# Mutating a nanobody against an ImmA/IrrE family metallo-endopeptidase

The target is an ImmA/IrrE family metallo-endopeptidase from Mogibacterium.

Target sequence: MTRYEKLLAEYEDRVSVYERPSLIDGFIIDDCILINTHLTESEKLCILAEELGHYETSVGDLTFLDSIPKLKQEYRARKWGIEKICPYSTIQTAISNGCSNVYELSEELDLSVNFLNEALRYYNFI

Starting nanobody, numbered sequentially along the chain: QVQLQESGGGLVQAGGSLRLSCAASGSVVSNGVMGWYRQAPGKQREFVAISYLESTEYAGSVKGRFTISRDNAKNTVYLQMNSLEPEDTAVYYCNVETPLGDYWGQGTQVTVSA

Backbone model:
């Protein structure tokens, strides 16, 4: 199973995920996630993690979401997604194995370059 | 462990200006969500201004009057407050949320007299 397929399977009884042609990469309403079918497998994984981040970070603190600034909500969803599919130790291990730039990390970890740049910044690698 | 220290509060007449500073004891300003919140007596703490990556967000009541900025080299966040009104009177708190945690300062009092 691909990383994307494993993540789908983990959430299959909590969210409904649909792949369709779309002008945007991904979208969530309630427990329904739409992912652009034209994305690569690594891009779909990254988008799915982002949308699950919104799902997960809204569940435990719903009573405070309306009062939380949009940028803070976005940060928390992004934090969840990064930590879910790209833990700090995963990046450290890839560097120890010889990865020296974001493109080598992208190939090694099977994550999009855009997502990895966000993760590297999040963990203070850059 | 990150510690935040606010400064720059005080007493000012309506229409005046103040600049608040928040110095962080760690290298956390570059990758965190940074912001200012305030709490007036008898009210809930409310969002004032927030900065994340290249974006900023302001509460409607302060938009156009307050400006958040940061100096990554000094690990410091600022809030420039112009055209102050008595209703801006509150304790102002600095907040930084990072992968390591959610950190708050002790607060600095801002009092705006009529």
């Amino acid at each position: 199973m691909t990383r994307y397929e494993k993540l789908l399977a983990e959430y299959e009884d909590r969210v409904s995920v649909y792949e369709r042609p779309s002008l945007i990469d991904g979208f969530i309403i309630d427990d329904c996630i739409l992912i652009n079918t034209h994305l690569t497998e690594s891009e779909k994984l990254c988008i799915l993690a982002e949308e699950l981040g919104h799902y997960e970070t809204s569940v435990g603190d719903l009573t405070f979401l309306d009062s939380i600034p949009k940028l803070k909500q976005e940060y928390r969803a992004r934090k969840w997604g990064i930590e879910k599919i790209c833990p700090y130790s995963t990046i450290q291990t890839a560097i120890s194995n010889g990865c020296s730039n974001v493109y080598e990390l992208s190939e090694e970890l099977d994550l999009s370059v855009n997502f990895l740049n966000e993760a590297l910044r999040y963990y203070n690698f850059i | 462990q990150v510690q935040l220290q606010e400064s720059g509060g005080g007493l000012v007449q309506a229409g005046g200006s103040l600049r608040l500073s928040c110095a962080a004891s760690g290298s956390v300003v570059s990758n965190g969500v940074m912001g200012w919140y305030r709490q007036a007596p008898g009210k809930q703490r409310e969002f004032v201004a927030i900065s994340y990556l290249e974006s900023t967000e302001y509460a409607g009541s302060v938009k156009g009057r307050f400006t958040i900025s940061r100096d990554n080299a000094k690990n410091t966040v600022y809030l420039q407050m112009n055209s102050l009104e008595p209703e801006d009177t509150a304790v102002y708190y600095c907040n930084v949320e990072t992968p390591l945690g959610d950190y708050w300062g002790q607060g600095t009092q801002v009092t705006v007299s009529a």

All structures and binding effects described here come from computation, and none has been measured.

## 1. S30T and E97W

This mutant is predicted to diminish binding sharply. In the starting design, our first baseline, E97 of the nanobody's CDR3 forms salt bridges with target K72 and R76 and packs against target Y75 and R76. S30, in CDR1, only grazes target N124. Tryptophan removes a negative charge from a basic patch, a plausible cause, but the mutant has no reliable modelled pose to inspect.

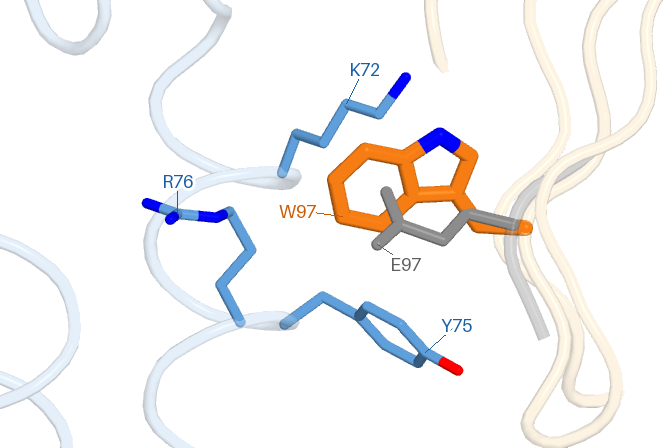
E97W beside target K72, Y75 and R76, with the old side chain gray, the new one orange and target residues blue. Dashes in these pictures mark polar contacts in a single prediction; the text goes by what most predictions agree on, which may be fewer bonds.

## 2. S27N and S55F

Together these mutations are predicted to be strongly deleterious. In the baseline, CDR1 residue S27 makes a backbone hydrogen bond to target N124, and CDR2 residue S55 rests against target L71. Phenylalanine may be too bulky to replace that serine, but without a trustworthy pose neither mutation can be singled out.

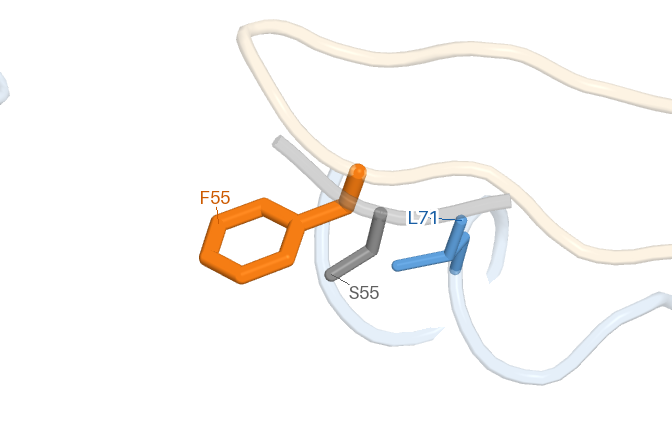
S55F beside target L71.

## 3. S30T and L53I

The pair is predicted to be neutral, so the baseline stays. Threonine loses the faint contact of S30 with target N124. In CDR2, L53 brushes target R121, and isoleucine brushes both R78 and R121. These conservative changes affect only marginal contacts. Tolerance of S30T here points toward E97W as the problem in mutant 1.

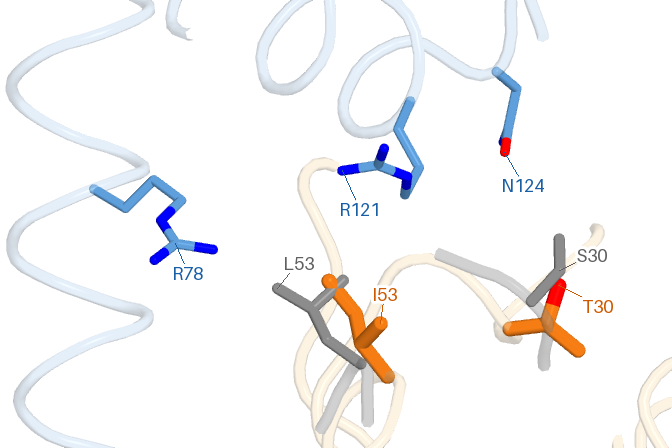
L53I and S30T with target R78, R121 and N124.

## 4. E97F

On its own, E97F is predicted to be severely damaging. No dependable pose emerges, but this mutant does isolate nanobody position 97. Phenylalanine could in principle pack against target Y75, yet it cannot form the salt bridges with target K72 and R76. Lost charge pairing, perhaps compounded by bulk, is the likely explanation.

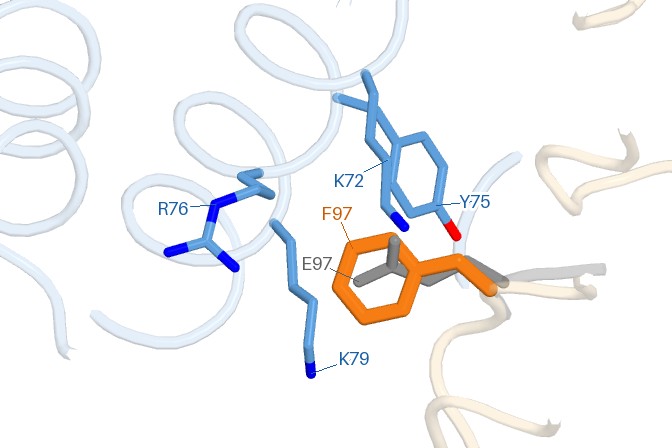
E97F among target K72, Y75, R76 and K79.

## 5. S30R and N31I

Binding is predicted to diminish greatly with these CDR1 mutations. The baseline's N31 hydrogen-bonds to the backbone of target Y122, which an isoleucine side chain cannot do. Arginine puts a long, charged group where S30 grazes target N124. The mutant cannot be placed with confidence, so the cause remains open.

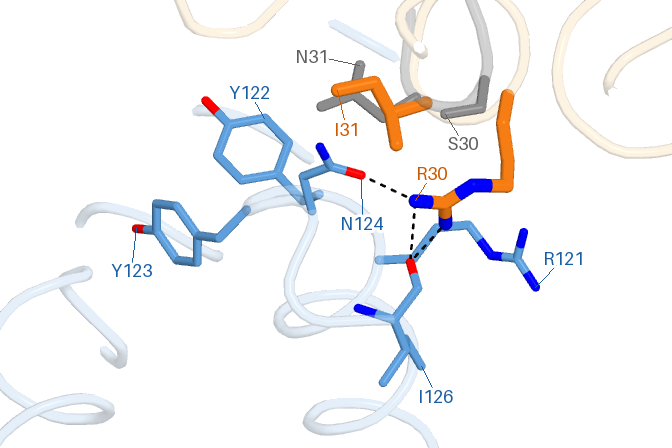
N31I and S30R near target R121, Y122, Y123, N124 and I126.

## 6. N31W and T98F

This combination is predicted to be deleterious. Nanobody W31 gives up the hydrogen bond to the backbone of target Y122 and instead packs against target E118, R121 and Y122. In CDR3, F98 only skims target Y75 and K79, as threonine does. The added aromatic surface apparently fails to pay off, though either mutation could be responsible.

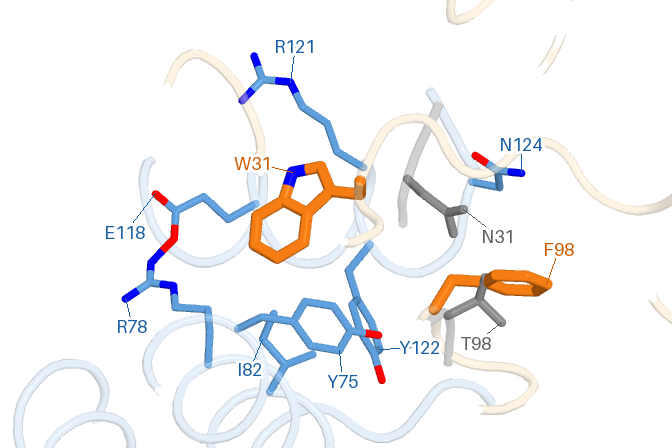
N31W and T98F with target Y75, E118, R121, Y122 and N124.

## 7. Y52L and D102Y

A large loss of binding is predicted for this mutant. CDR2 residue Y52 packs against target L71 and Y75 and hydrogen-bonds to target R78, whereas leucine has neither ring nor hydroxyl. D102Y removes a CDR3 carboxylate lying just within reach of target K72 and R76. Either loss could matter, and there is no reliable pose to distinguish them.

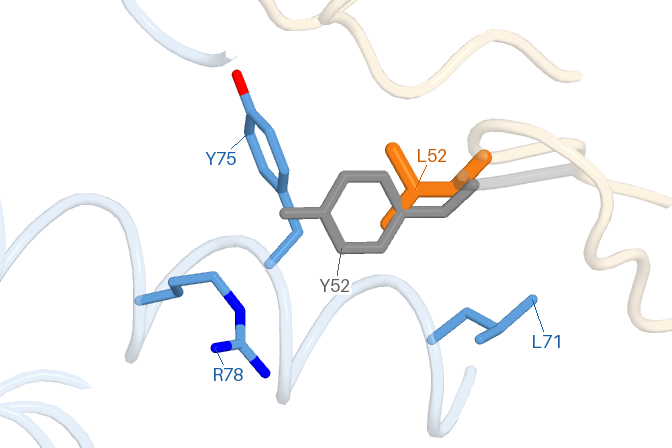
Y52L beside target L71, Y75 and R78.

## 8. V28D

This single CDR1 mutation is predicted to boost binding. V28 has no consistent contact with the target, while D28 makes a backbone hydrogen bond to target N124. Because the contact involves backbone, aspartate may help indirectly by changing how the loop sits. V28D is carried forward in the new baseline.

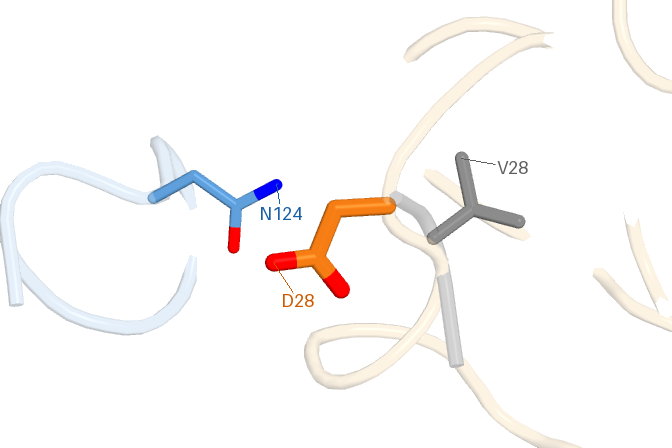
V28D beside target N124.

## 9. E57F and E97Y

These mutations are predicted to be highly damaging. CDR2 residue E57 packs against target P69, K70 and L71 and hydrogen-bonds to the backbone of the latter two. Phenylalanine cannot supply those bonds, and tyrosine cannot replace the charge of nanobody E97. No convincing pose results. Given mutant 4, E97Y alone might account for the loss.

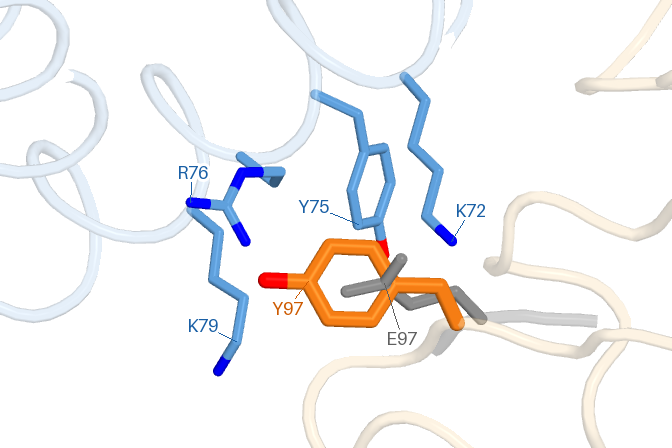
E97Y among target K72, Y75, R76 and K79.

## 10. N31L and L53Y

The pair is predicted to be tolerated, with no clear gain, and is not kept. Nanobody N31 hydrogen-bonds to the backbone of target Y122 and packs against Y122 and N124, whereas leucine makes no steady contact. Meanwhile nanobody Y53 packs against target R121, which L53 only brushes, and nanobody P99 gains a backbone hydrogen bond to target K79. Either the gains offset the loss or the N31 contacts are dispensable.

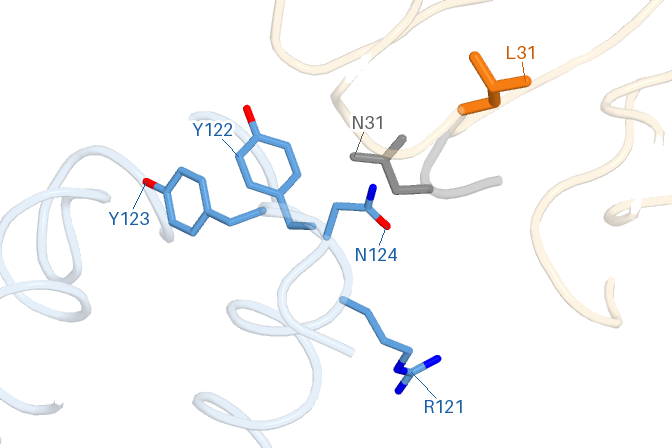
N31L near target R121, Y122, Y123 and N124.

## 11. E57Q and E97I

This mutant is predicted to diminish binding drastically, and it has no reliable pose. Glutamine keeps the shape of nanobody E57 and could still accept a hydrogen bond from the target backbone at K70 or L71. Isoleucine at nanobody position 97 cannot pair with target K72 and R76. That seems the likelier cause, although E57Q is not tested alone.

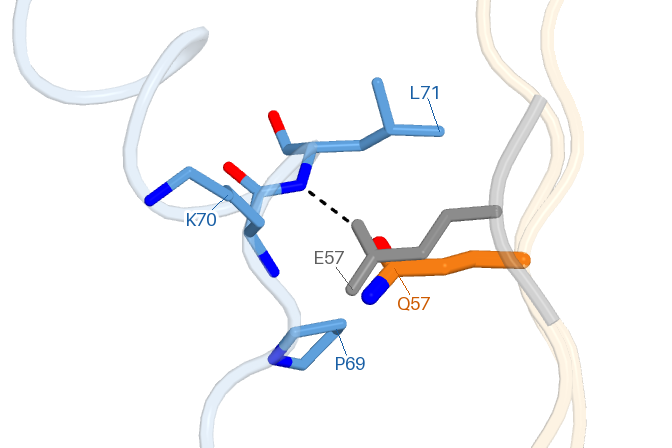
E57Q beside target P69, K70 and L71.

## 12. V33I and S51I

The predicted effect is neutral, leaving the baseline unchanged. In CDR1, I33 extends valine's packing on target Y75 to include L71 and K72. CDR2 position 51 goes from no steady contact to grazing target L71. Nanobody E97 gains a backbone hydrogen bond to target Y75 and a salt bridge with K79, but nanobody D28 loses its bond to target N124. More contacts need not mean stronger predicted binding.

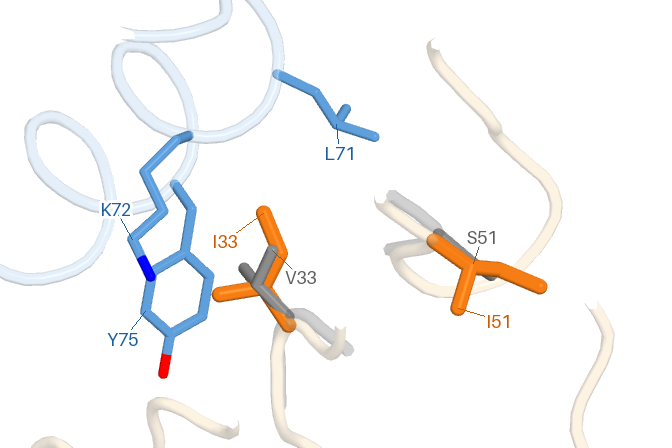
V33I and S51I with target L71, K72 and Y75.

## 13. S30G

S30G is predicted to be neutral and is not adopted. Glycine drops the slight contact with target N124, while nanobody P99 gains a backbone hydrogen bond to target K79. As with S30T, the result suggests that the serine side chain contributes little.

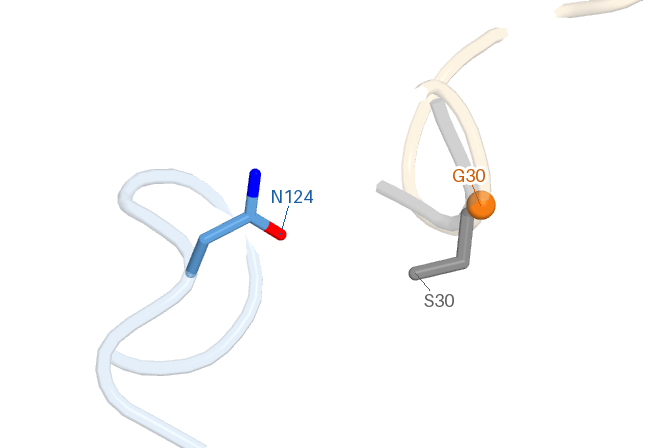
S30G near target N124.

## 14. N31E and T98K

This pair is predicted to diminish binding. Nanobody E31 loses asparagine's hydrogen bond and packing around target Y122 and N124, and only skims Y75 and R121. Nanobody K98 grazes target Y75, K79 and N124, and the bond from nanobody D28 to target N124 disappears. A loosened CDR1, or repulsion between the new lysine and target K79, might explain the result.

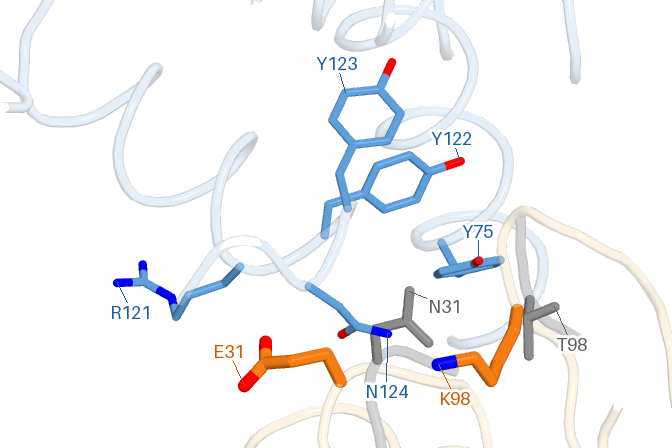
N31E and T98K with target Y75, R121, Y122 and N124.

## 15. I50M and E57M

The two CDR2 methionines are predicted to be deleterious. M50 packs against target P69, L71 and K72, as isoleucine does. M57 keeps glutamate's packing on target P69, K70 and L71 but loses its hydrogen bonds to the backbone of K70 and L71. That loss is the most visible explanation, though the greater flexibility of M50 could contribute.

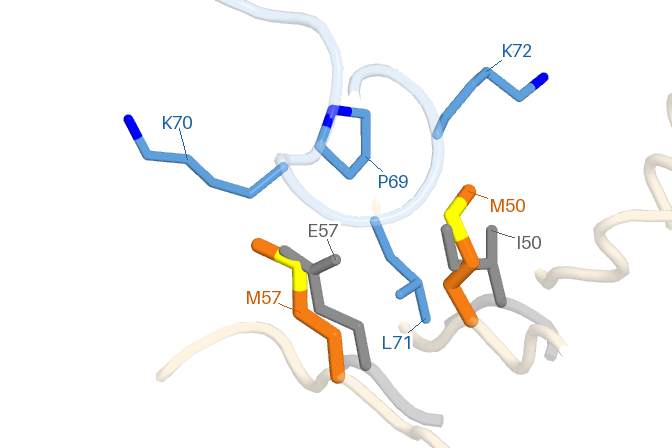
E57M and I50M against target P69, K70, L71 and K72.

## 16. Y52W and L53Y

These CDR2 mutations are predicted to be beneficial. In the current baseline, Y52 packs against target L71 and Y75. The larger tryptophan keeps those contacts and also reaches target E74 and R78, covering more of the helical surface. Nanobody Y53 again packs against target R121, and aromatic rings generally suit arginine's flat, charged end. Neither mutation is tested alone, so the credit belongs to the pair, and both join the baseline.

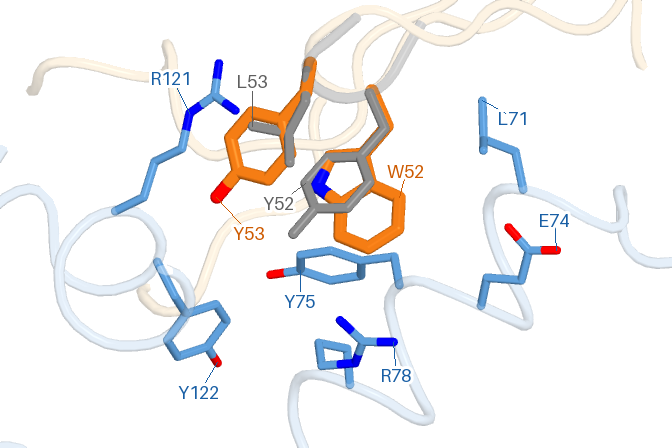
Y52W and L53Y with target L71, E74, Y75, R78 and R121.

## 17. P99Y and D102E

This CDR3 pair is predicted to be advantageous. P99 packs only against target Y122, whereas tyrosine reaches target Y88, Y122, Y123 and N124, a largely aromatic patch. D102 scarcely contacts target K72 and R76, but the longer glutamate forms salt bridges with both.

Nanobody N31 shifts its hydrogen bond from the backbone of target Y122 to that of R121, and packs on R121 instead of Y122 and N124. Nanobody E97 gains a backbone hydrogen bond to target Y75. Either mutation could drive the gain, and both are kept.

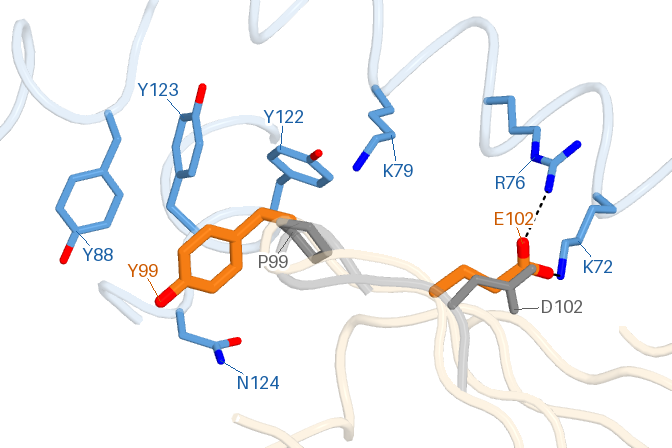
P99Y and D102E with target K72, R76, Y88, Y122, Y123 and N124.

## What the predictions favor

The best design carries V28D, Y52W, L53Y, P99Y and D102E. Its interface is modelled with confidence, and it is predicted to bind far better than the starting nanobody.

Final nanobody: QVQLQESGGGLVQAGGSLRLSCAASGSDVSNGVMGWYRQAPGKQREFVAISWYESTEYAGSVKGRFTISRDNAKNTVYLQMNSLEPEDTAVYYCNVETYLGEYWGQGTQVTVSA

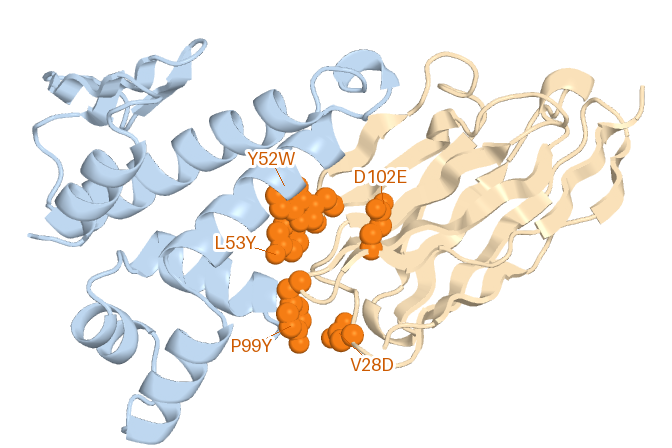
The final complex, with the target pale blue, the nanobody pale orange and side chains that differ from the start as orange spheres.

Above all, the predictions favor acidic side chains facing target K72 and R76. Nanobody E97 is the anchor, joined by E102, with N95 hydrogen-bonding to target K72. Every mutant with an aromatic or aliphatic residue at position 97 is predicted to suffer severely.

Around this charged center, the predictions favor broad packing. Nanobody W52 covers target L71, E74, Y75 and R78, nanobody Y53 meets target R121, and nanobody Y99 lies against the target's tyrosine patch. Nanobody V33, I50 and framework residue F47 provide hydrophobic contacts in the region from target P69 to Y75.

At the edges, the models favor nanobody E57 bonding to the target backbone at K70 and L71, and nanobody D28 and N31 near target R121 and N124. Nanobody position 30 tolerates small residues. On weaker evidence from paired mutations, the predictions discourage a bulky residue at nanobody position 55, a smaller nonaromatic one at 52, phenylalanine or lysine at 98, and trading the polar contacts of E57 for hydrophobic packing.